The starting design was a helical minibinder of 75 residues, modelled with its first two helices lying against a response regulator transcription factor from Chloroflexota. Every structure and binding outcome described here is a computational prediction, and none comes from an assay.

Target sequence: MARAEAVLRRVKGKVQQVLTRGAITLNETTGAVTVDDEPVALSQAQMALLATFMRHPNQVLTREQLISLTFSNDFEGFDRAIDSQIARLRKQINRDGREPIQTVYGAGYRFVSEDA

Starting binder: SSEEERERRRRLRKAVFELGEFLDAAESLEELEEIREFVNKLVRKYGDTPELRELRRRLERAFREIRREEARRRQ

Modelled complex:
């Protein structure tokens, strides 16, 4: 059945301990992150934000959506704090001319992925 | 204690941990003010627990450090 096979492939294709988007690989079980196969040290919050972005490629996420999808508490009104965490995350994953997390004016942030 | 009480404590510990992550990232008074507001919300909900007292002490230190940095830049 195409639908059952698609569900199995989606589960297997997202062995869901490891996420890969472009040059970024994230092991959700261990918290290990690599960019261009080089290890990158992220805080737990940064790793969690990255995972949220990688699960929603090319989707504009508001600050409220990022918080709700990433953390166990809805930190209402955390615009400055969430921006600071994303800025730190960007510093760790950006490479020469590649900035996978982009600001979308008036809306939030987007993780740009070519394999969307 | 009930399973509900254990869940409540787990939610508190997780919220405190998450706030600590935001506090470590904070570089401005505006960020610290956001964090303070949520800490006050948690104190209203859970009481003045040891975890929240410690987080508040960390927050107060961060406020003093940033204010001191601002004062130095003005001299």
């Amino acid at each position: 059945m195409a639908r059952a096979e698609a569900v199995l492939r989606r589960v297997k294709g997202k062995v869901q301990q490891v996420l890969t988007r472009g040059a970024i690989t994230l092991n959700e079980t261990t918290g290990a992150v690599t960019v261009d196969d080089e290890p990158v040290a992220l805080s737990q919050a940064q790793m969690a934000l990255l995972a949220t972005f990688m699960r929603h490629p090319n989707q504009v996420l508001t600050r409220e959506q990022l918080i709700s999808l990433t953390f166990s508490n809805d930190f209402e009104g955390f615009d400055r704090a969430i921006d600071s965490q994303i800025a730190r995350l960007r510093k760790q994953i950006n490479r020469d001319g590649r900035e996978p997390i982009q600001t979308v004016y008036g809306a939030g942030y987007r993780f740009v992925s070519e394999d969307a | 204690s009930s399973e509900e009480e254990r869940e409540r404590r787990r939610r508190l510990r997780k919220a405190v941990f998450e706030l600590g992550e935001f506090l470590d990232a904070a570089e401005s008074l505006e960020e610290l003010e956001e964090i303070r507001e949520f800490v006050n919300k948690l104190v209203r909900k859970y009481g003045d627990t040891p975890e929240l007292r410690e987080l508040r002490r960390r927050l107060e230190r961060a406020f003093r450090e940033i204010r001191r940095e601002e004062a130095r830049r003005r001299q």

Binder Phe22 sat at the centre, among target Phe71, Phe75, Phe78, Ala81, Ile82 and Gln85. Binder Leu19, Ile35 and Phe38 also met the target's phenylalanine-rich loop, while several glutamates made polar contacts around it.

The first mutant combined E18K, L19E, E21Q and A25L. Binder Glu18 had hydrogen-bonded to target Ser72, Leu19 had touched Phe75 and Phe78, Glu21 had bonded to Ser43 and Ala45, and Ala25 had rested against Gln85 and Arg88. Predicted affinity fell sharply, and the binder could not be placed reliably. Putting a charge against aromatic rings at position 19 may have contributed, though no mutation was isolated.

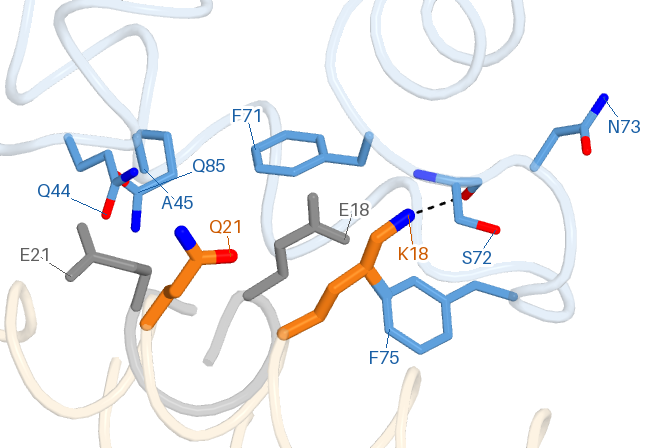
E18K and E21Q near target Gln44, Ala45, Phe71 and Ser72, with old side chains in gray, new ones in orange and target residues in blue. Each close-up shows one of several predicted models, with close polar atoms joined by dashes; only those that persist from model to model count as bonds in the text.

F22M, E34R and F38Y altered the binder's central phenylalanine, a glutamate bonded to the target backbone from Asp79 to Ala81, and a ring lying against target Asn73, Phe75 and Phe78. This mutant was expected to be a much weaker binder, and its placement was uncertain. Arginine is a poor partner for backbone NH groups and could repel target Arg80, but losing the central ring might have mattered as much.

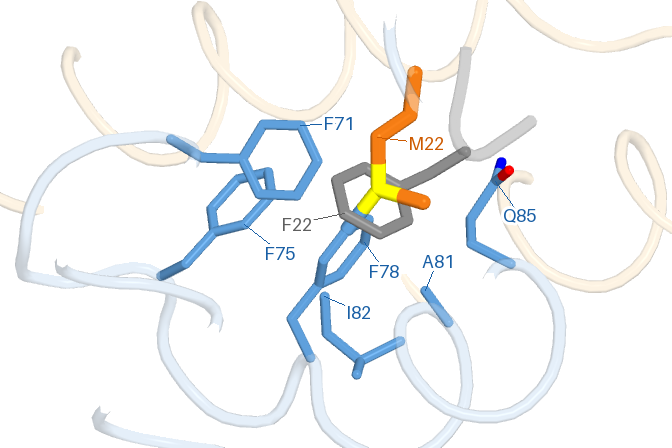
F22M among target Phe71, Phe75, Phe78, Ala81, Ile82 and Gln85.

Next came K14N, A25E, E27R and F38M. Binder Lys14 had grazed target Ser72 and Asn73, Ala25 lay by Gln85 and Arg88, Glu27 had no lasting contact, and Phe38 covered the aromatic loop. The set underperformed badly in silico, leaving no dependable binding mode from which to identify a cause.

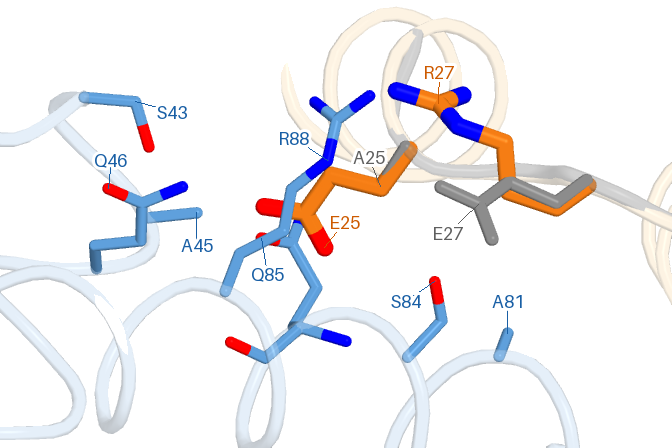
A25E and E27R, overlaid on the earlier pose, near target Ser43, Gln85 and Arg88.

L19W alone replaced the binder leucine that touched target Phe75 and Phe78. It was predicted to bind far worse, with no convincing arrangement of the two chains. The bulky indole probably did not fit in the space that leucine had filled.

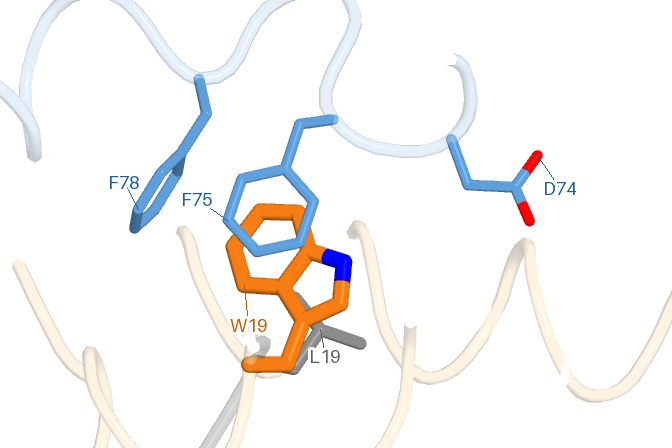
L19W beside target Asp74, Phe75 and Phe78.

R11K, D24T, E30Y and E31H were tried together. Binder Arg11 had brushed target Asn73, the Asp24 backbone had bonded to Arg88, Glu30 had formed a salt bridge with Arg80, and Glu31 had bonded to Ser84. The combination was expected to hurt, so the starting design remained the current lead. Binder Tyr30 and His31 both leaned on target Arg80, and His31 bonded to its backbone, but that salt bridge was gone. Removing acids beside the target's arginines plausibly cost more than the new contacts returned.

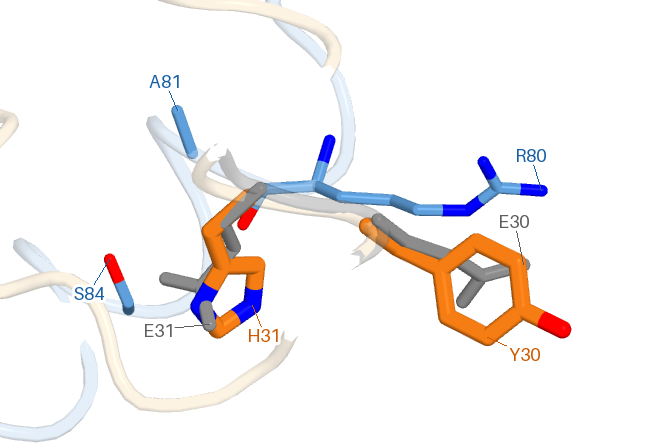
E31H and E30Y near target Arg80, Ala81 and Ser84.

E21W exchanged the binder glutamate that hydrogen-bonded to target Ser43 and the Ala45 backbone. Predicted affinity rose, and this mutant became the current lead. The tryptophan lay against target Gln44, Ala45 and Phe71, while binder Phe17 lost its contact with Gln44. Covering this surface with a broad ring was apparently worth more than the glutamate's hydrogen bonds.

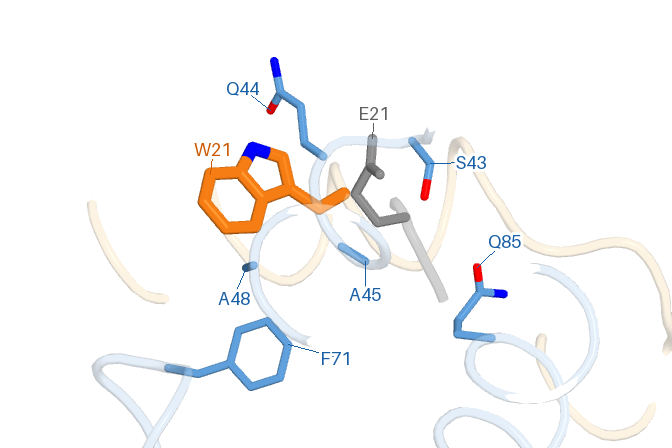
E21W with target Ser43, Gln44, Ala45 and Phe71.

E34D shortened a binder side chain that touched target Gly77, Phe78 and Arg80 and bonded to the backbone from Asp79 to Ala81. The mutant was expected to be a weaker binder than the current lead. Aspartate formed a salt bridge with target Arg80 but lost the backbone bonds. Charge alone therefore seemed insufficient, and glutamate's extra methylene was probably needed to reach the start of that target helix.

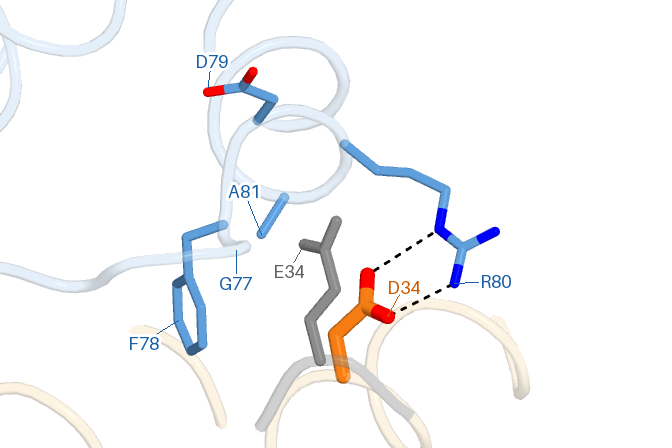
E34D beside target Gly77, Phe78, Asp79, Arg80 and Ala81.

A15P, L23I and A25D followed. Binder Ala15 had lightly touched target Asn73 and Phe75, Leu23 had no persistent contact, and Ala25 had bonded to Gln85 and Arg88 only through its backbone. The mutant outperformed the current lead in silico, and all three mutations were carried forward. Binder Pro15 settled against target Asn73, Ile23 stayed out of the interface, and Asp25 hydrogen-bonded to Ser43 and Gln85. Asp25 may have restored the Ser43 bond given up with E21W to good effect, but its share of the gain was not separated.

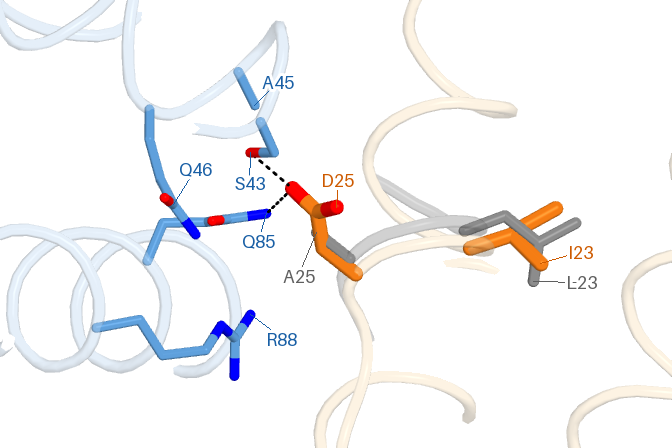
A25D and L23I with target Ser43, Ala45, Gln85 and Arg88.

S28D changed a binder loop residue that had no regular contact with the target. Predicted affinity was essentially unchanged, and the mutation was not kept. Asp28 did form a salt bridge with target Arg80, but an exposed ion pair may add little where other binder acids already attend that arginine.

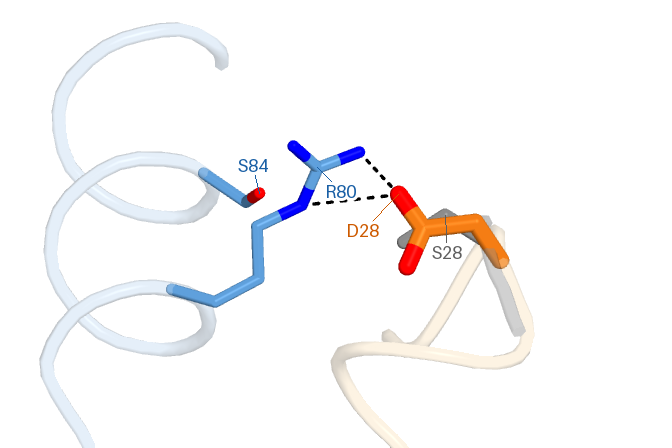
S28D near target Arg80 and Ser84.

E18D trimmed the binder glutamate that touched target Phe71 and Phe75 and bonded to both the side chain and backbone of Ser72. It was predicted to bind worse. Aspartate kept the backbone bond but lost the one to the hydroxyl, and binder Pro15 came away from target Asn73. As at position 34, the shorter acid seemed to lack reach.

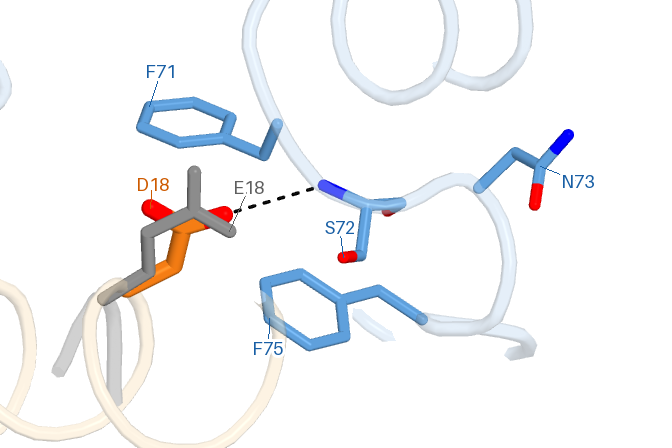
E18D beside target Phe71, Ser72, Asn73 and Phe75.

W21F, F22L and E31M involved the binder tryptophan over target Gln44, Ala45 and Phe71, the central phenylalanine, and a glutamate now paired with target Arg88. Predicted affinity dropped steeply, and no trustworthy complex emerged. Shrinking two neighbouring aromatic residues may have left the core underfilled, with the loss of charge a possible further cost.

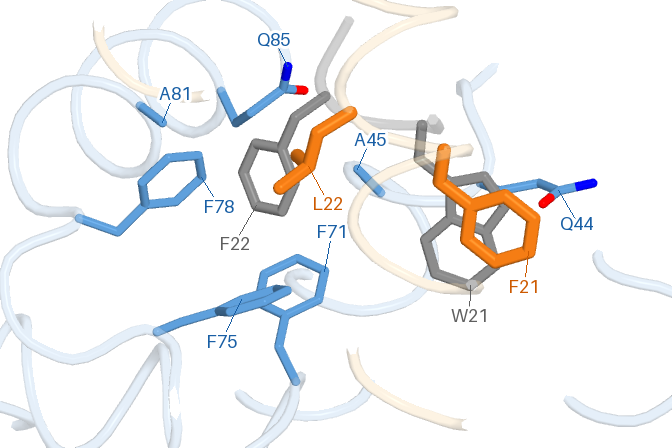
F22L and W21F among target Gln44, Ala45, Phe71, Phe75 and Phe78.

In K14L, E18A, E30Q and E34G, the replaced binder residues had met the target at Ser72 (Lys14 and Glu18), Arg80 (Glu30), and the Arg80 and Ala81 backbone (Glu34). These mutations were expected to hurt severely. The binder shifted, Gln30 and Gly34 made no sustained contact, and Leu19 and Phe22 both left target Phe75. The glutamates at 18 and 34 had probably helped hold the hydrophobic residues in register.

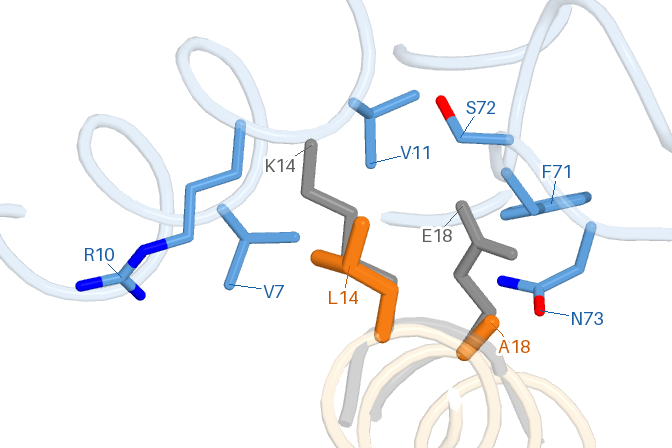
E18A and K14L near target Phe71, Ser72 and Asn73, with the old binder overlaid on the new pose.

L19I swapped the binder leucine against target Phe75 and Phe78 for its isomer. It performed about equally in silico and was not adopted. Isoleucine retained only the Phe75 contact. Together with L19W, this suggested that the site tolerates a change of shape more readily than a large gain in bulk.

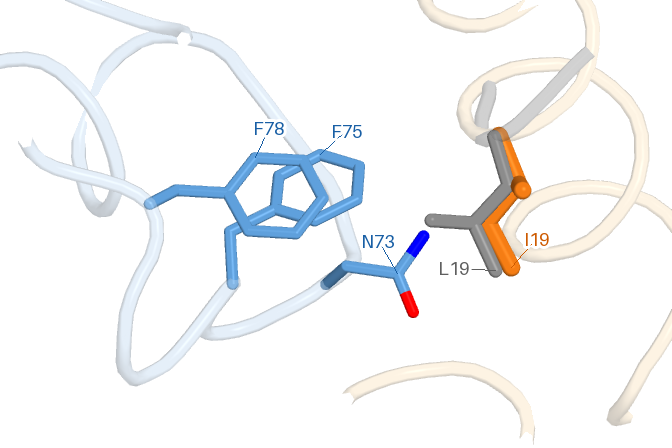
L19I near target Asn73, Phe75 and Phe78.

L19I then reappeared with F22R, S28E and E34L, which affected the binder's central ring, the non-contacting Ser28 and the glutamate holding the target backbone. The mutant was predicted to bind much worse, and its position on the target was unresolved. Since L19I alone had been neutral, the likelier causes were a charge in the hydrophobic core and a leucine unable to make Glu34's hydrogen bonds.

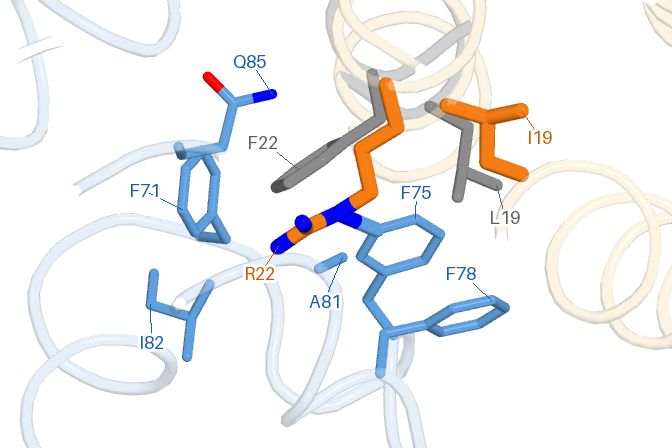
F22R and L19I among target Phe71, Phe75, Phe78, Ile82 and Gln85.

K14E reversed the charge of a binder residue resting against target Ser72. Predicted affinity held steady, and the current lead was retained. Glutamate made the same contact, so charge appeared to matter little at this edge.

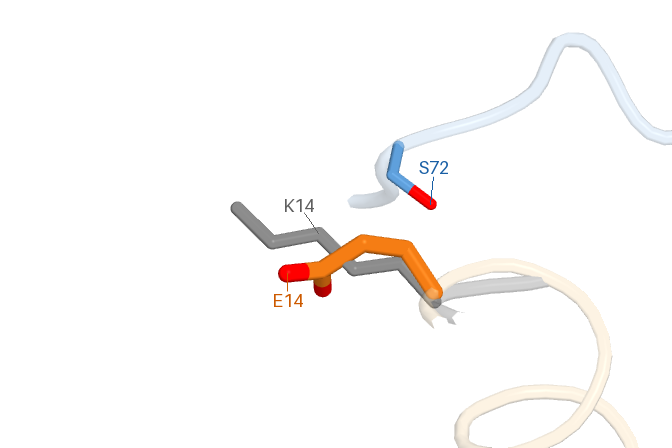
K14E beside target Ser72.

E18Y, L19Y and E34F placed rings where the binder had bonded to target Ser72, touched Phe75 and Phe78, and held the Arg80 and Ala81 backbone. The result was expected to be a far weaker binder. Both tyrosines met the target's phenylalanines, but the Ser72 bonds vanished and binder Phe34 found no stable partner. Extra aromatic surface apparently could not replace the polar anchors.

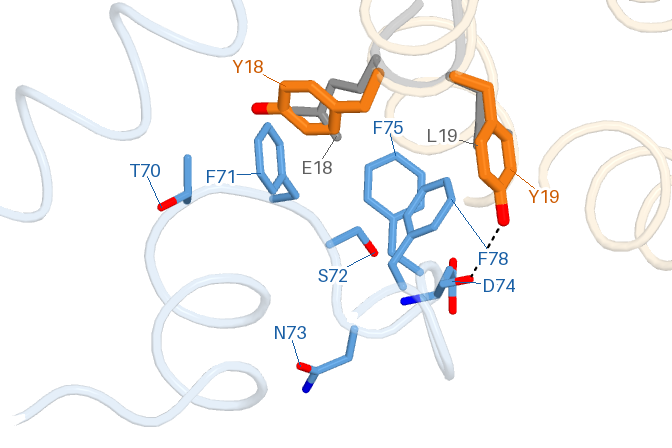
E18Y and L19Y along target Phe71, Ser72, Phe75 and Phe78.

F38Q came with T49V, R56K and E65R. Of the original binder residues, only Phe38 had contacted the target, at Asn73, Phe75 and Phe78. This mutant was predicted to bind better and became the current lead with all four mutations. Binder Gln38 stayed against target Phe75 and Phe78 and hydrogen-bonded to the Glu76 backbone, as binder Lys41 now did too. Satisfying the exposed loop backbone is a plausible explanation, although the three mutations outside the interface could have contributed indirectly.

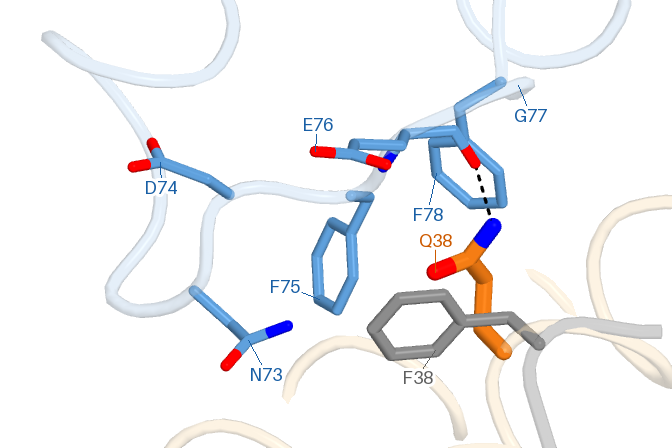
F38Q beside target Asn73, Phe75, Glu76 and Phe78.

E18A, L19F and D25Y replaced the binder's Glu18, bonded to target Ser72, Leu19, against Phe75, and Asp25, bonded to Ser43 and Gln85. The mutant underperformed by a wide margin in silico and could not be positioned with any certainty. Lost hydrogen bonds and added bulk were both possible causes.

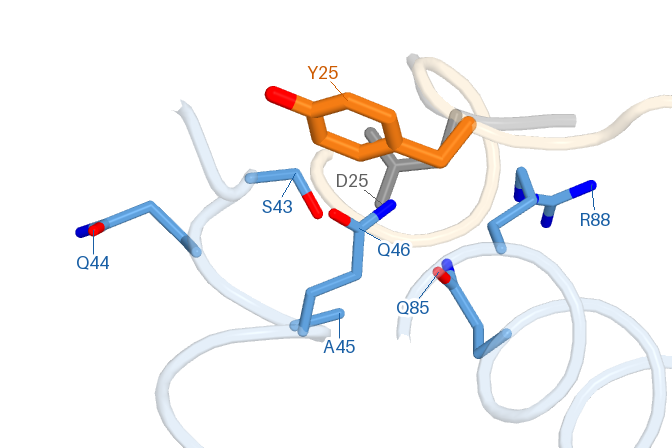
D25Y, overlaid on the earlier pose, near target Ser43, Ala45, Gln85 and Arg88.

The best design overall thus carried A15P, E21W, L23I, A25D, F38Q, T49V, R56K and E65R. It was predicted to bind far better than the starting design, and its interface was modelled with confidence.

Final binder: SSEEERERRRRLRKPVFELGWFIDDAESLEELEEIREQVNKLVRKYGDVPELRELKRRLERAFRRIRREEARRRQ

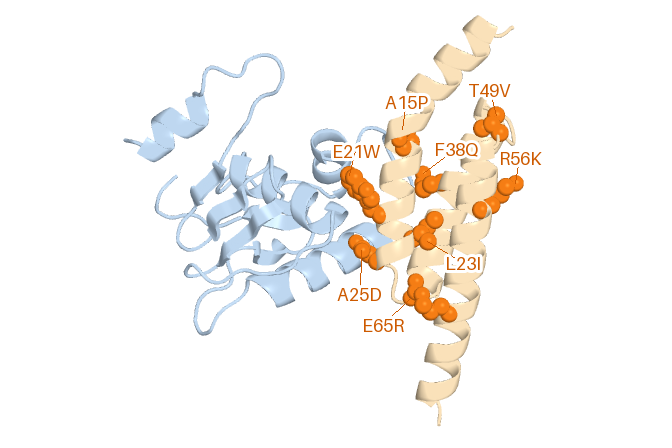
The final complex, with the target in pale blue, the binder in pale orange and side chains that differ from the start as orange spheres.

For this target, the predictions favored a hydrophobic centre held between well-placed polar groups. In the binder, that meant Trp21 over target Gln44, Ala45 and Phe71, a medium-sized aliphatic residue at 19 against Phe75, and Phe22 and Ile35 against Phe78. Phe22 was replaced only alongside other mutations, and Ile35 was never varied. Full-length glutamates were preferred at binder position 18, for target Ser72, and at 34, for the backbone of Arg80 and Ala81.

With less direct support, the predictions also favored binder Asp25 toward target Ser43 and Gln85, Gln38 toward the Glu76 backbone, and acids at 27, 30 and 31 facing Arg80 and Arg88. Reversing the charge at binder position 14 or adding one at 28 offered no computed benefit. They argued against a bulky ring or, more tentatively, a charge at binder position 19, against shortening or removing Glu18 or Glu34, and against combinations that gave up Phe22.